Designing a nanobody against a UPF0033 domain-containing protein

This site asks a binder to satisfy several kinds of chemistry at once. An exposed strand offers backbone hydrogen-bonding groups, a neighbouring helix mixes greasy side chains with polar ones, and acidic and basic residues lie around them. Any polar group that a binder covers gives up water and needs a partner in return.

The target is a UPF0033 domain-containing protein, and the binder is a nanobody, whose binding loops are called CDRs. All structures and effects on binding here are computed judgements of a modelled interface, not measurements. Numbering runs sequentially along each chain, without an antibody numbering scheme.

Target: MTKYSLDVTGEICPYPLMLTKQKMGTLTTGDQLVVMVDYAKSVEDIPRWAKEEGHSVVAISEVGGTQWEIVLEKV

Starting nanobody: QVQLVESGGGLVQAGGSLRLSCAASGRAFSRLLIGWFRQAPGKERESVAAINKNGSSTHYADSVKGRFTISRDNSKNTVYLQMNSLKPEDTAVYYCAADYSVDVEELGGYIYWGQGTQVTVSS

Structure prediction before any mutation:
Amino acid sequence: MTKYSLDVTGEICPYPLMLTKQKMGTLTTGDQLVVMVDYAKSVEDIPRWAKEEGHSVVAISEVGGTQWEIVLEKV
Amino acid sequence: QVQLVESGGGLVQAGGSLRLSCAASGRAFSRLLIGWFRQAPGKERESVAAINKNGSSTHYADSVKGRFTISRDNSKNTVYLQMNSLKPEDTAVYYCAADYSVDVEELGGYIYWGQGTQVTVSS
Repeated sequence: MTKYSLDVTGEICPYPLMLTKQKMGTLTTGDQLVVMVDYAKSVEDIPRWAKEEGHSVVAISEVGGTQWEIVLEKV
Repeated sequence: QVQLVESGGGLVQAGGSLRLSCAASGRAFSRLLIGWFRQAPGKERESVAAINKNGSSTHYADSVKGRFTISRDNSKNTVYLQMNSLKPEDTAVYYCAADYSVDVEELGGYIYWGQGTQVTVSS
């Protein structure tokens, strides 16, 4: 299990979700991805996509009031 | 949405130098962490060096520390790998790769890849 980061702060639709999909495709089962977003819709879209693909949503944390971290695990 | 093109490879004698360039096109170069990788015949691809988006942090493989230097020029959308004191063991195809990672120590999971440039070091 390895933990990777994806900083998509400053990005808006469709890039946060699109880049998350691309990054998850490079990972191996059991790896975790910390996605950093500052686009509020991403907090809905990214976990929804991950669950639809059978991945785990490990955590969602608000950082500093305008930023979030979404932790995914590749299953 | 990001294309990477390596250049600067070639044939060089042991002890010589080469400078590789990685030219990026597309969007968001200034947000990208860039890494250099290499793959010799019959071996797995390995990390060589990485540089974060603003150049404040770098990583080098132990086998190249003190000999290779990674740098970037964001005004030209280009990352360089200066390779000095080359050894036959440095012979490989060299790839640049790009990612939205925040940590140069993350050695895998890169999203974008170039096609590679051959470096051959003769003894």

Each variant is made from, and compared with, the best design so far, initially the starting nanobody.

What does R27D do in CDR1, where the binder's Arg27 forms a salt bridge with the target's Glu11 and rests against its Tyr15?

Result: The edit is expected to hurt and is dropped. Asp27 keeps no lasting contact, and the binder's Ile111 loses touch with the target's Gln22. A negative charge near Glu11 is probably unwelcome.

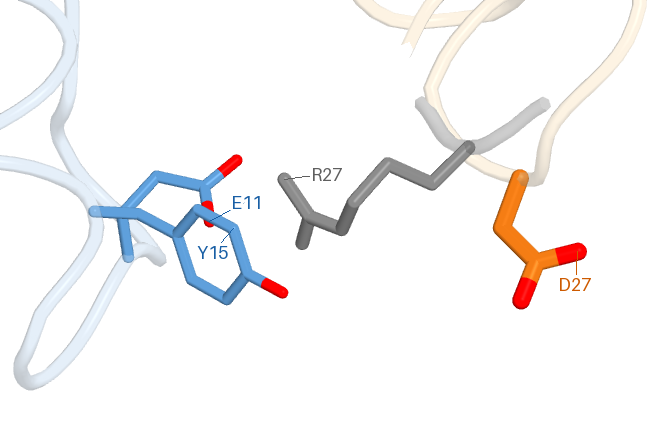
R27D beside the target's Glu11 and Tyr15, with the old side chain gray, the new one orange and target residues blue. Only one of the repeated predictions is pictured each time, with dashes for its possible hydrogen bonds; some don't hold up in repeat predictions, and the text doesn't count them.

How do Y100F, S101P, D103F and G109E fare together in CDR3? The binder's Tyr100 lies against the target's Leu6 and Leu19 and pairs backbones with Asp7. Ser101 hydrogen-bonds to the target's Ser5, Asp103 grazes it, and Gly109 makes backbone hydrogen bonds with the target's Lys23 and Thr26.

Result: Predicted binding is far weaker, with no reliable placement of the nanobody. The set is discarded, and this variant alone cannot apportion blame.

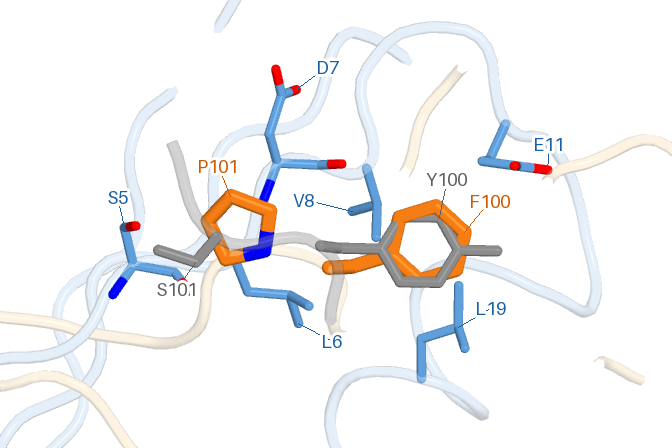
Y100F and S101P, overlaid on the earlier design's pose, near the target's Ser5, Leu6, Asp7 and Leu19.

What about G109E alone, replacing the glycine whose backbone bonding reaches the target's Lys23 and Thr26?

Result: The modelled interface deteriorates sharply, and the binding position becomes uncertain. This edit could account for the previous outcome by itself. Acid seems unsuitable here despite the nearby lysine, which the contacts do not explain. Gly109 stays.

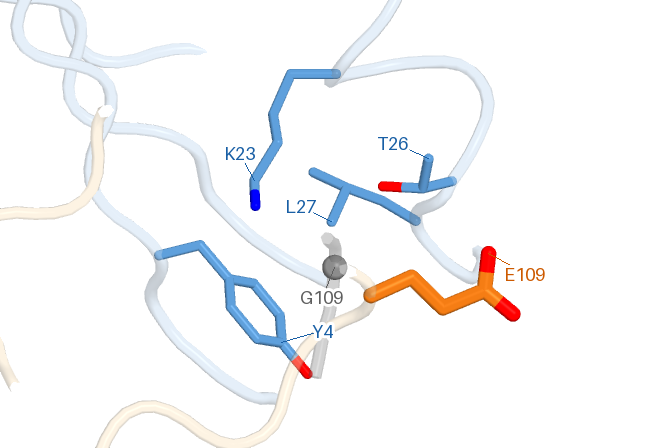
G109E with the target's Tyr4, Lys23, Thr26 and Leu27.

How does Y100L change things, removing the ring that sits against the target's Leu6 and Leu19?

Result: It is predicted to be harmless but offers no gain, so it is not adopted here. Leu100 keeps the packing and the backbone bond to the target's Asp7, suggesting that a nonpolar side chain suffices. The binder's Arg31 gains contacts with the target's Thr9 backbone and Glu11, while its Asp99 sits less snugly against the target's Lys23.

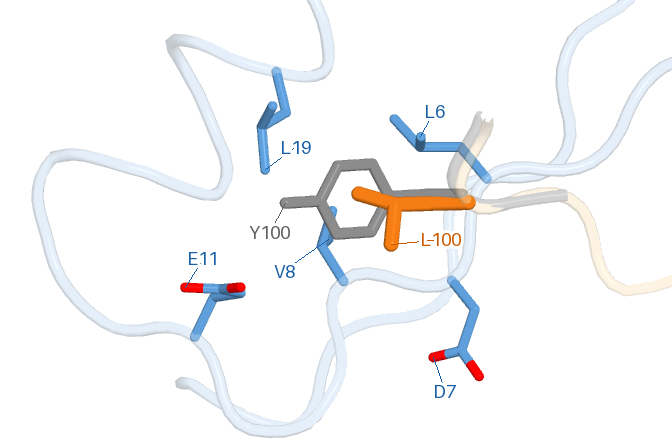
Y100L among the target's Leu6, Asp7 and Leu19.

And Y100T, which offers the same target leucines a short, polar side chain?

Result: This is expected to hurt badly, and no dependable complex emerges. Threonine probably covers the greasy patch too poorly, so Tyr100 remains.

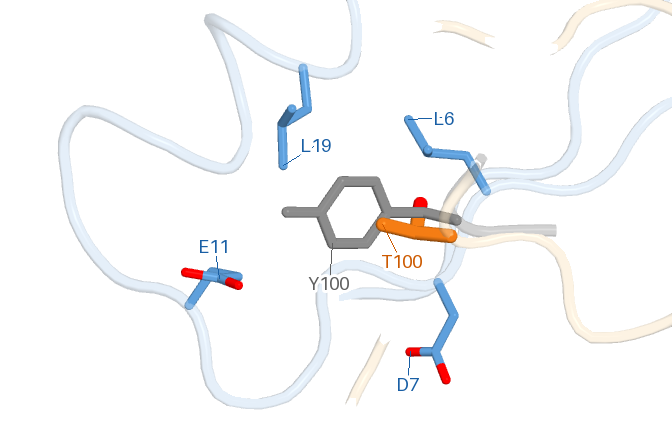
Y100T near the target's Leu6, Asp7 and Leu19.

What follows from Y110S in CDR3, where the binder's Tyr110 only brushes the target's Lys23 and Thr26?

Result: Predicted binding is much weaker, with no settled pose, and the edit is dropped. Such faint contacts do not explain this. The tyrosine may instead support the shape of the binder's own loop.

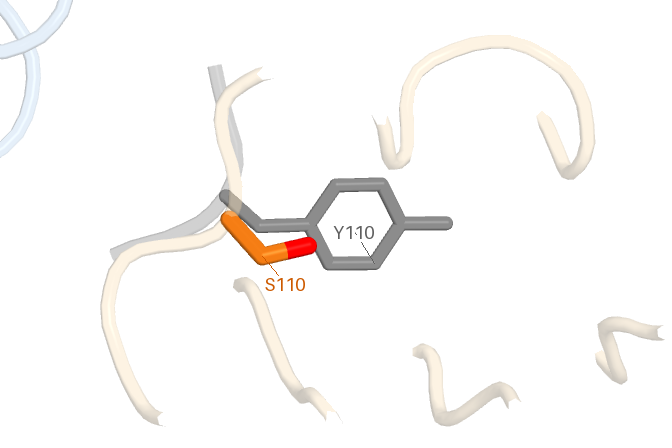
Y110S, with no target residue close enough to be drawn.

What happens with G109R, which puts a long, basic side chain on the glycine bonded to the target's Lys23 and Thr26?

Result: Predicted binding is about the same, so glycine is kept. Arg109 retains the backbone bond to Lys23, lies against the target's Tyr4, Thr26 and Leu27, and hydrogen-bonds to the Thr26 backbone. There is apparently room here, so bulk alone is unlikely to explain the glutamate outcome.

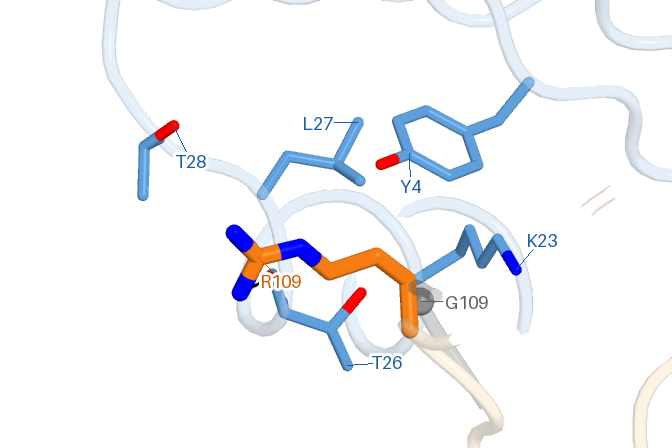
G109R with the target's Tyr4, Lys23, Thr26 and Leu27.

How do R31F, D99Y, V102A and G108A behave together? The binder's Arg31 in CDR1 and Asp99 in CDR3 form salt bridges with the target's Glu11 and Lys23, respectively. Val102 bonds through its backbone to the target's Ser5 and leans on Asp7 and Met36, while Gly108 skims the target's Tyr4 and Lys23.

Result: The combination is predicted to be very harmful, leaving the pose unresolved, and is discarded. Lost charge pairing and reduced packing are plausible causes, but no edit is isolated.

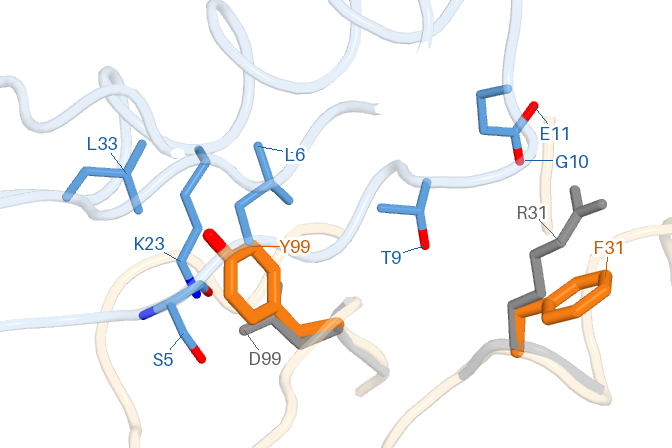
R31F and D99Y, overlaid on the earlier design's pose, near the target's Thr9, Glu11 and Lys23.

What does D99N do, keeping the shape but removing the charge of the binder aspartate that presses against and pairs with the target's Lys23?

Result: The modelled interface deteriorates greatly, so Asp99 stays. Asn99 still hydrogen-bonds to Lys23. The binder's Glu106 takes up a salt bridge with that lysine but loses its packing against the target's Ser5, and Gly109 loses its bond to the target's Thr26. The charge at position 99 itself appears important.

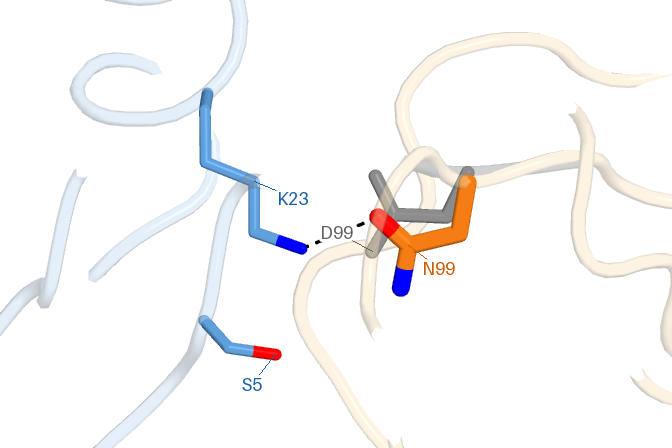
D99N beside the target's Ser5 and Lys23.

What about Y110F, which removes only the hydroxyl from the binder tyrosine at the fringe of the target's Lys23 and Thr26?

Result: It is expected to hurt, though less than serine, and is dropped. Phe110 makes the same faint contacts, so these offer no explanation. Both ring and hydroxyl may help organise the loop.

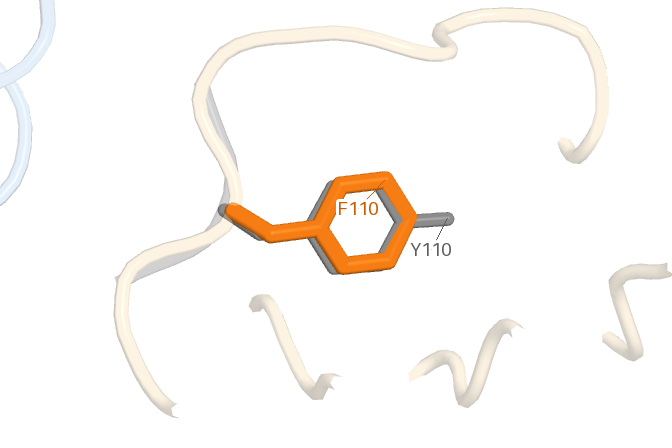
Y110F, with no target residue near enough to appear.

How does E106T fare in CDR3? The binder's Glu106 lies along the target's Tyr4 and Ser5, hydrogen-bonding to the serine's backbone and side chain.

Result: Predicted binding is weaker, and Glu106 is retained. Thr106 keeps only the packing against Tyr4, probably because it is too short to reach Ser5.

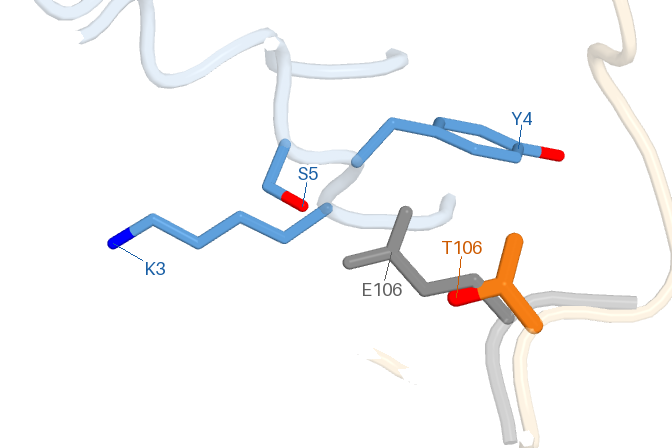
E106T beside the target's Lys3, Tyr4 and Ser5.

What does Y100E do, placing an acid where the binder's tyrosine meets the target's Leu6, Leu19 and Asp7 backbone?

Result: The edit is predicted to be severely harmful, yields no trustworthy pose and is dropped. Burying a charge against leucines, near the target's acidic Asp7 and Glu11, is probably costly.

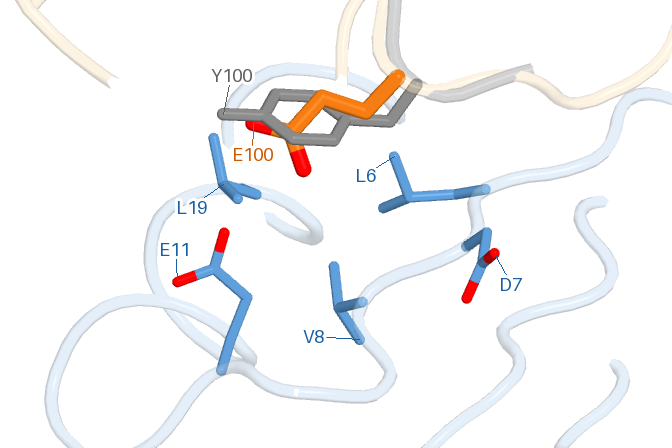
Y100E with the target's Leu6, Asp7, Glu11 and Leu19.

How do A28S, Y100L, D103N and I111L fare together? The binder's Ala28 in CDR1 grazes the target's Glu11. In CDR3, Tyr100 covers the target's Leu6 and Leu19, Asp103 skims its Ser5, and Ile111 rests on its Gln22 and Lys23.

Result: The modelled interface improves, and this becomes the best design so far. Leu111 keeps its packing and adds a backbone bond to Gln22. Leu100 holds the target's Leu6 and Asp7 backbone but no longer Leu19, Asn103 remains peripheral, and Ser28 has no persistent contact.

Elsewhere, the binder's Arg31 gains a bond to the target's Thr9 backbone, while Asp99 loses packing against Lys23, Ser101 its bond to Ser5, and Gly109 its bond to Thr26. The new backbone bonds may contribute, but no single edit can be credited.

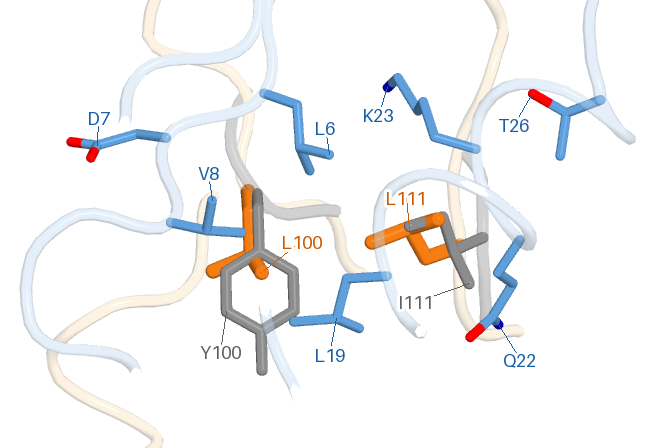
Y100L and I111L with the target's Leu6, Asp7, Leu19, Gln22 and Lys23.

What comes of L111Q, given that the binder's Leu111 nestles against the target's Gln22 and Lys23 and makes a backbone bond with Gln22?

Result: Predicted binding is far weaker and the docking uncertain, so Leu111 stays. Although these target residues have polar tips, their carbon stems probably suit a nonpolar neighbour.

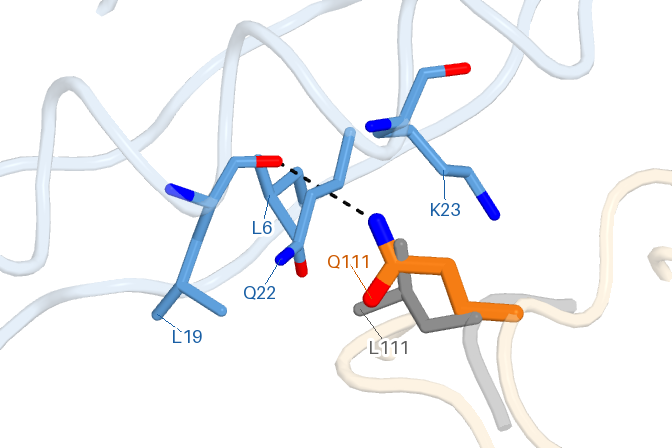
L111Q near the target's Leu19, Gln22 and Lys23.

What about R27E, D99W, N103Q and G109L together? The binder's Arg27 pairs with the target's Glu11 and touches Tyr15, and Asp99 pairs with the target's Lys23. Asn103 brushes the target's Ser5, and Gly109 has a backbone bond with Lys23.

Result: The set is expected to hurt greatly, gives no credible pose and is discarded. An acid at 27 and a lost charge at 99 echo earlier setbacks, though their shares here are unknown.

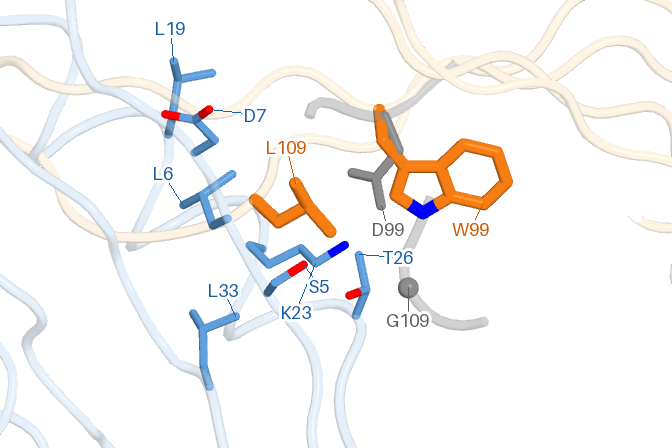
G109L and D99W, overlaid on the earlier design's pose, near the target's Leu6, Lys23 and Thr26.

What does S101A do in CDR3, where the binder's Ser101 now only grazes the target's Ser5 and Lys23?

Result: It is predicted to be helpful and is carried forward. Ala101 touches just as lightly, and the binder's Val102 stops leaning on the target's Asp7, so the contacts do not explain the gain. Removing a hydroxyl that has lost its partner may lower the cost of shedding water.

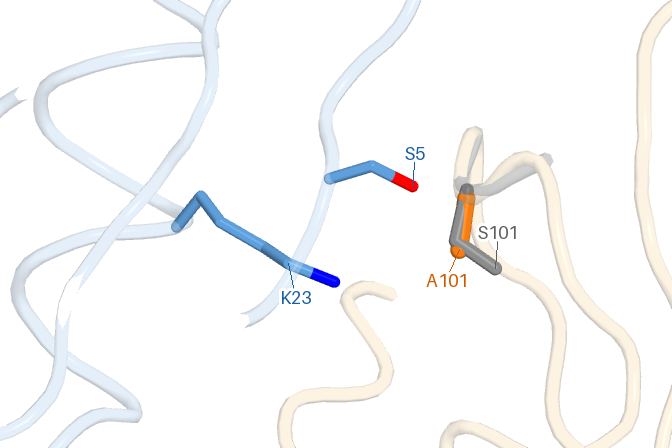
S101A beside the target's Ser5 and Lys23.

How does Y112W fare at the end of CDR3, where the binder's Tyr112 just reaches the target's Leu19 and Gln22?

Result: Predicted binding is stronger, and the edit joins the best design so far. Trp112 settles against Leu19, while the binder's Arg27 loses contact with the target's Tyr15. The larger ring probably covers the leucine that Leu100 no longer reaches.

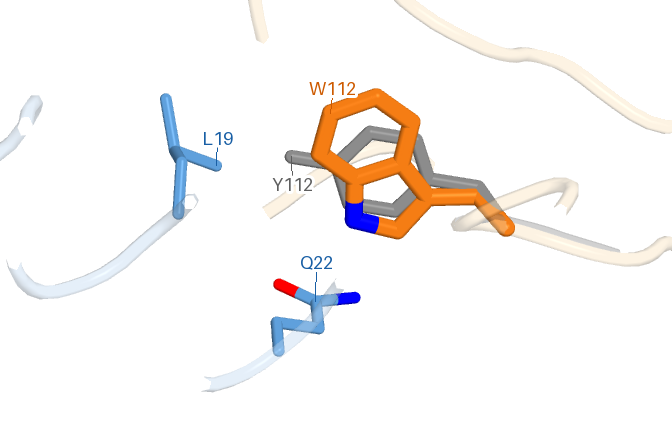
Y112W with the target's Leu19 and Gln22.

What does R27S do, now that the binder's Arg27 contacts the target only through its salt bridge with Glu11?

Result: Predicted binding is essentially unchanged, and Arg27 is kept. Ser27 has no regular contact, so the bridge seems dispensable in this design. The aspartate's earlier penalty may reflect charge repulsion, although that design also has the Tyr15 contact to lose.

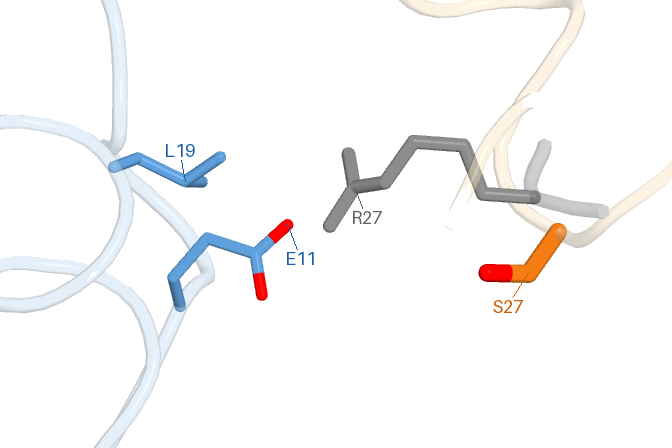
R27S near the target's Glu11 and Leu19.

The best design overall carries A28S, Y100L, S101A, D103N, I111L and Y112W. Its predicted binding is far stronger than the starting nanobody's, and its interface is modelled with confidence.

Final nanobody: QVQLVESGGGLVQAGGSLRLSCAASGRSFSRLLIGWFRQAPGKERESVAAINKNGSSTHYADSVKGRFTISRDNSKNTVYLQMNSLKPEDTAVYYCAADLAVNVEELGGYLWWGQGTQVTVSS

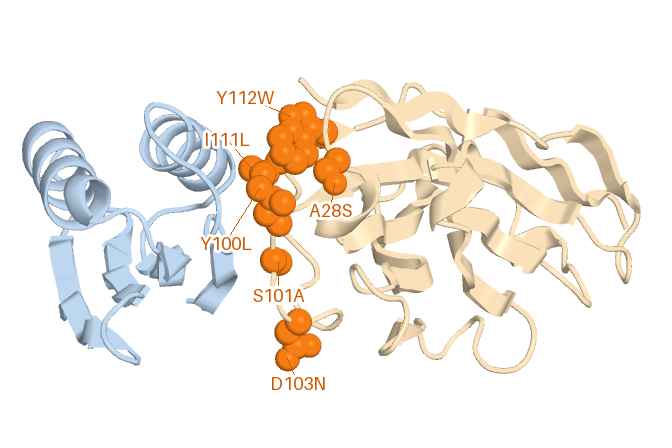
The whole final complex, with the target pale blue, the binder pale orange and side chains that differ from the start as orange spheres.

What does this target want from a binder? The predictions favor a CDR3 that spans its strand and helix. Along the strand, the binder's Leu100 and Val102 make backbone bonds to the target's Asp7 and Ser5 while covering Leu6 and Met36, and Glu106 has the reach to bond with Ser5. Position 100 suits leucine or tyrosine, and position 101 favors alanine once serine's hydrogen bond is gone.

Along the helix, the predictions favor an acid at binder position 99 for the target's Lys23, a nonpolar side chain at 111 against Gln22 and Lys23, and tryptophan at 112 over Leu19. Position 109 accepts glycine or arginine, and Tyr110 is worth keeping despite its faint contacts. In CDR1, Arg31 engages the target's Thr9 and Glu11, though it is never changed alone, while position 27 tolerates serine.

The changes to avoid, by these predictions, are acids at binder positions 27, 100 and 109, threonine at 100 or 106, glutamine at 111, and loss of the charge at 99.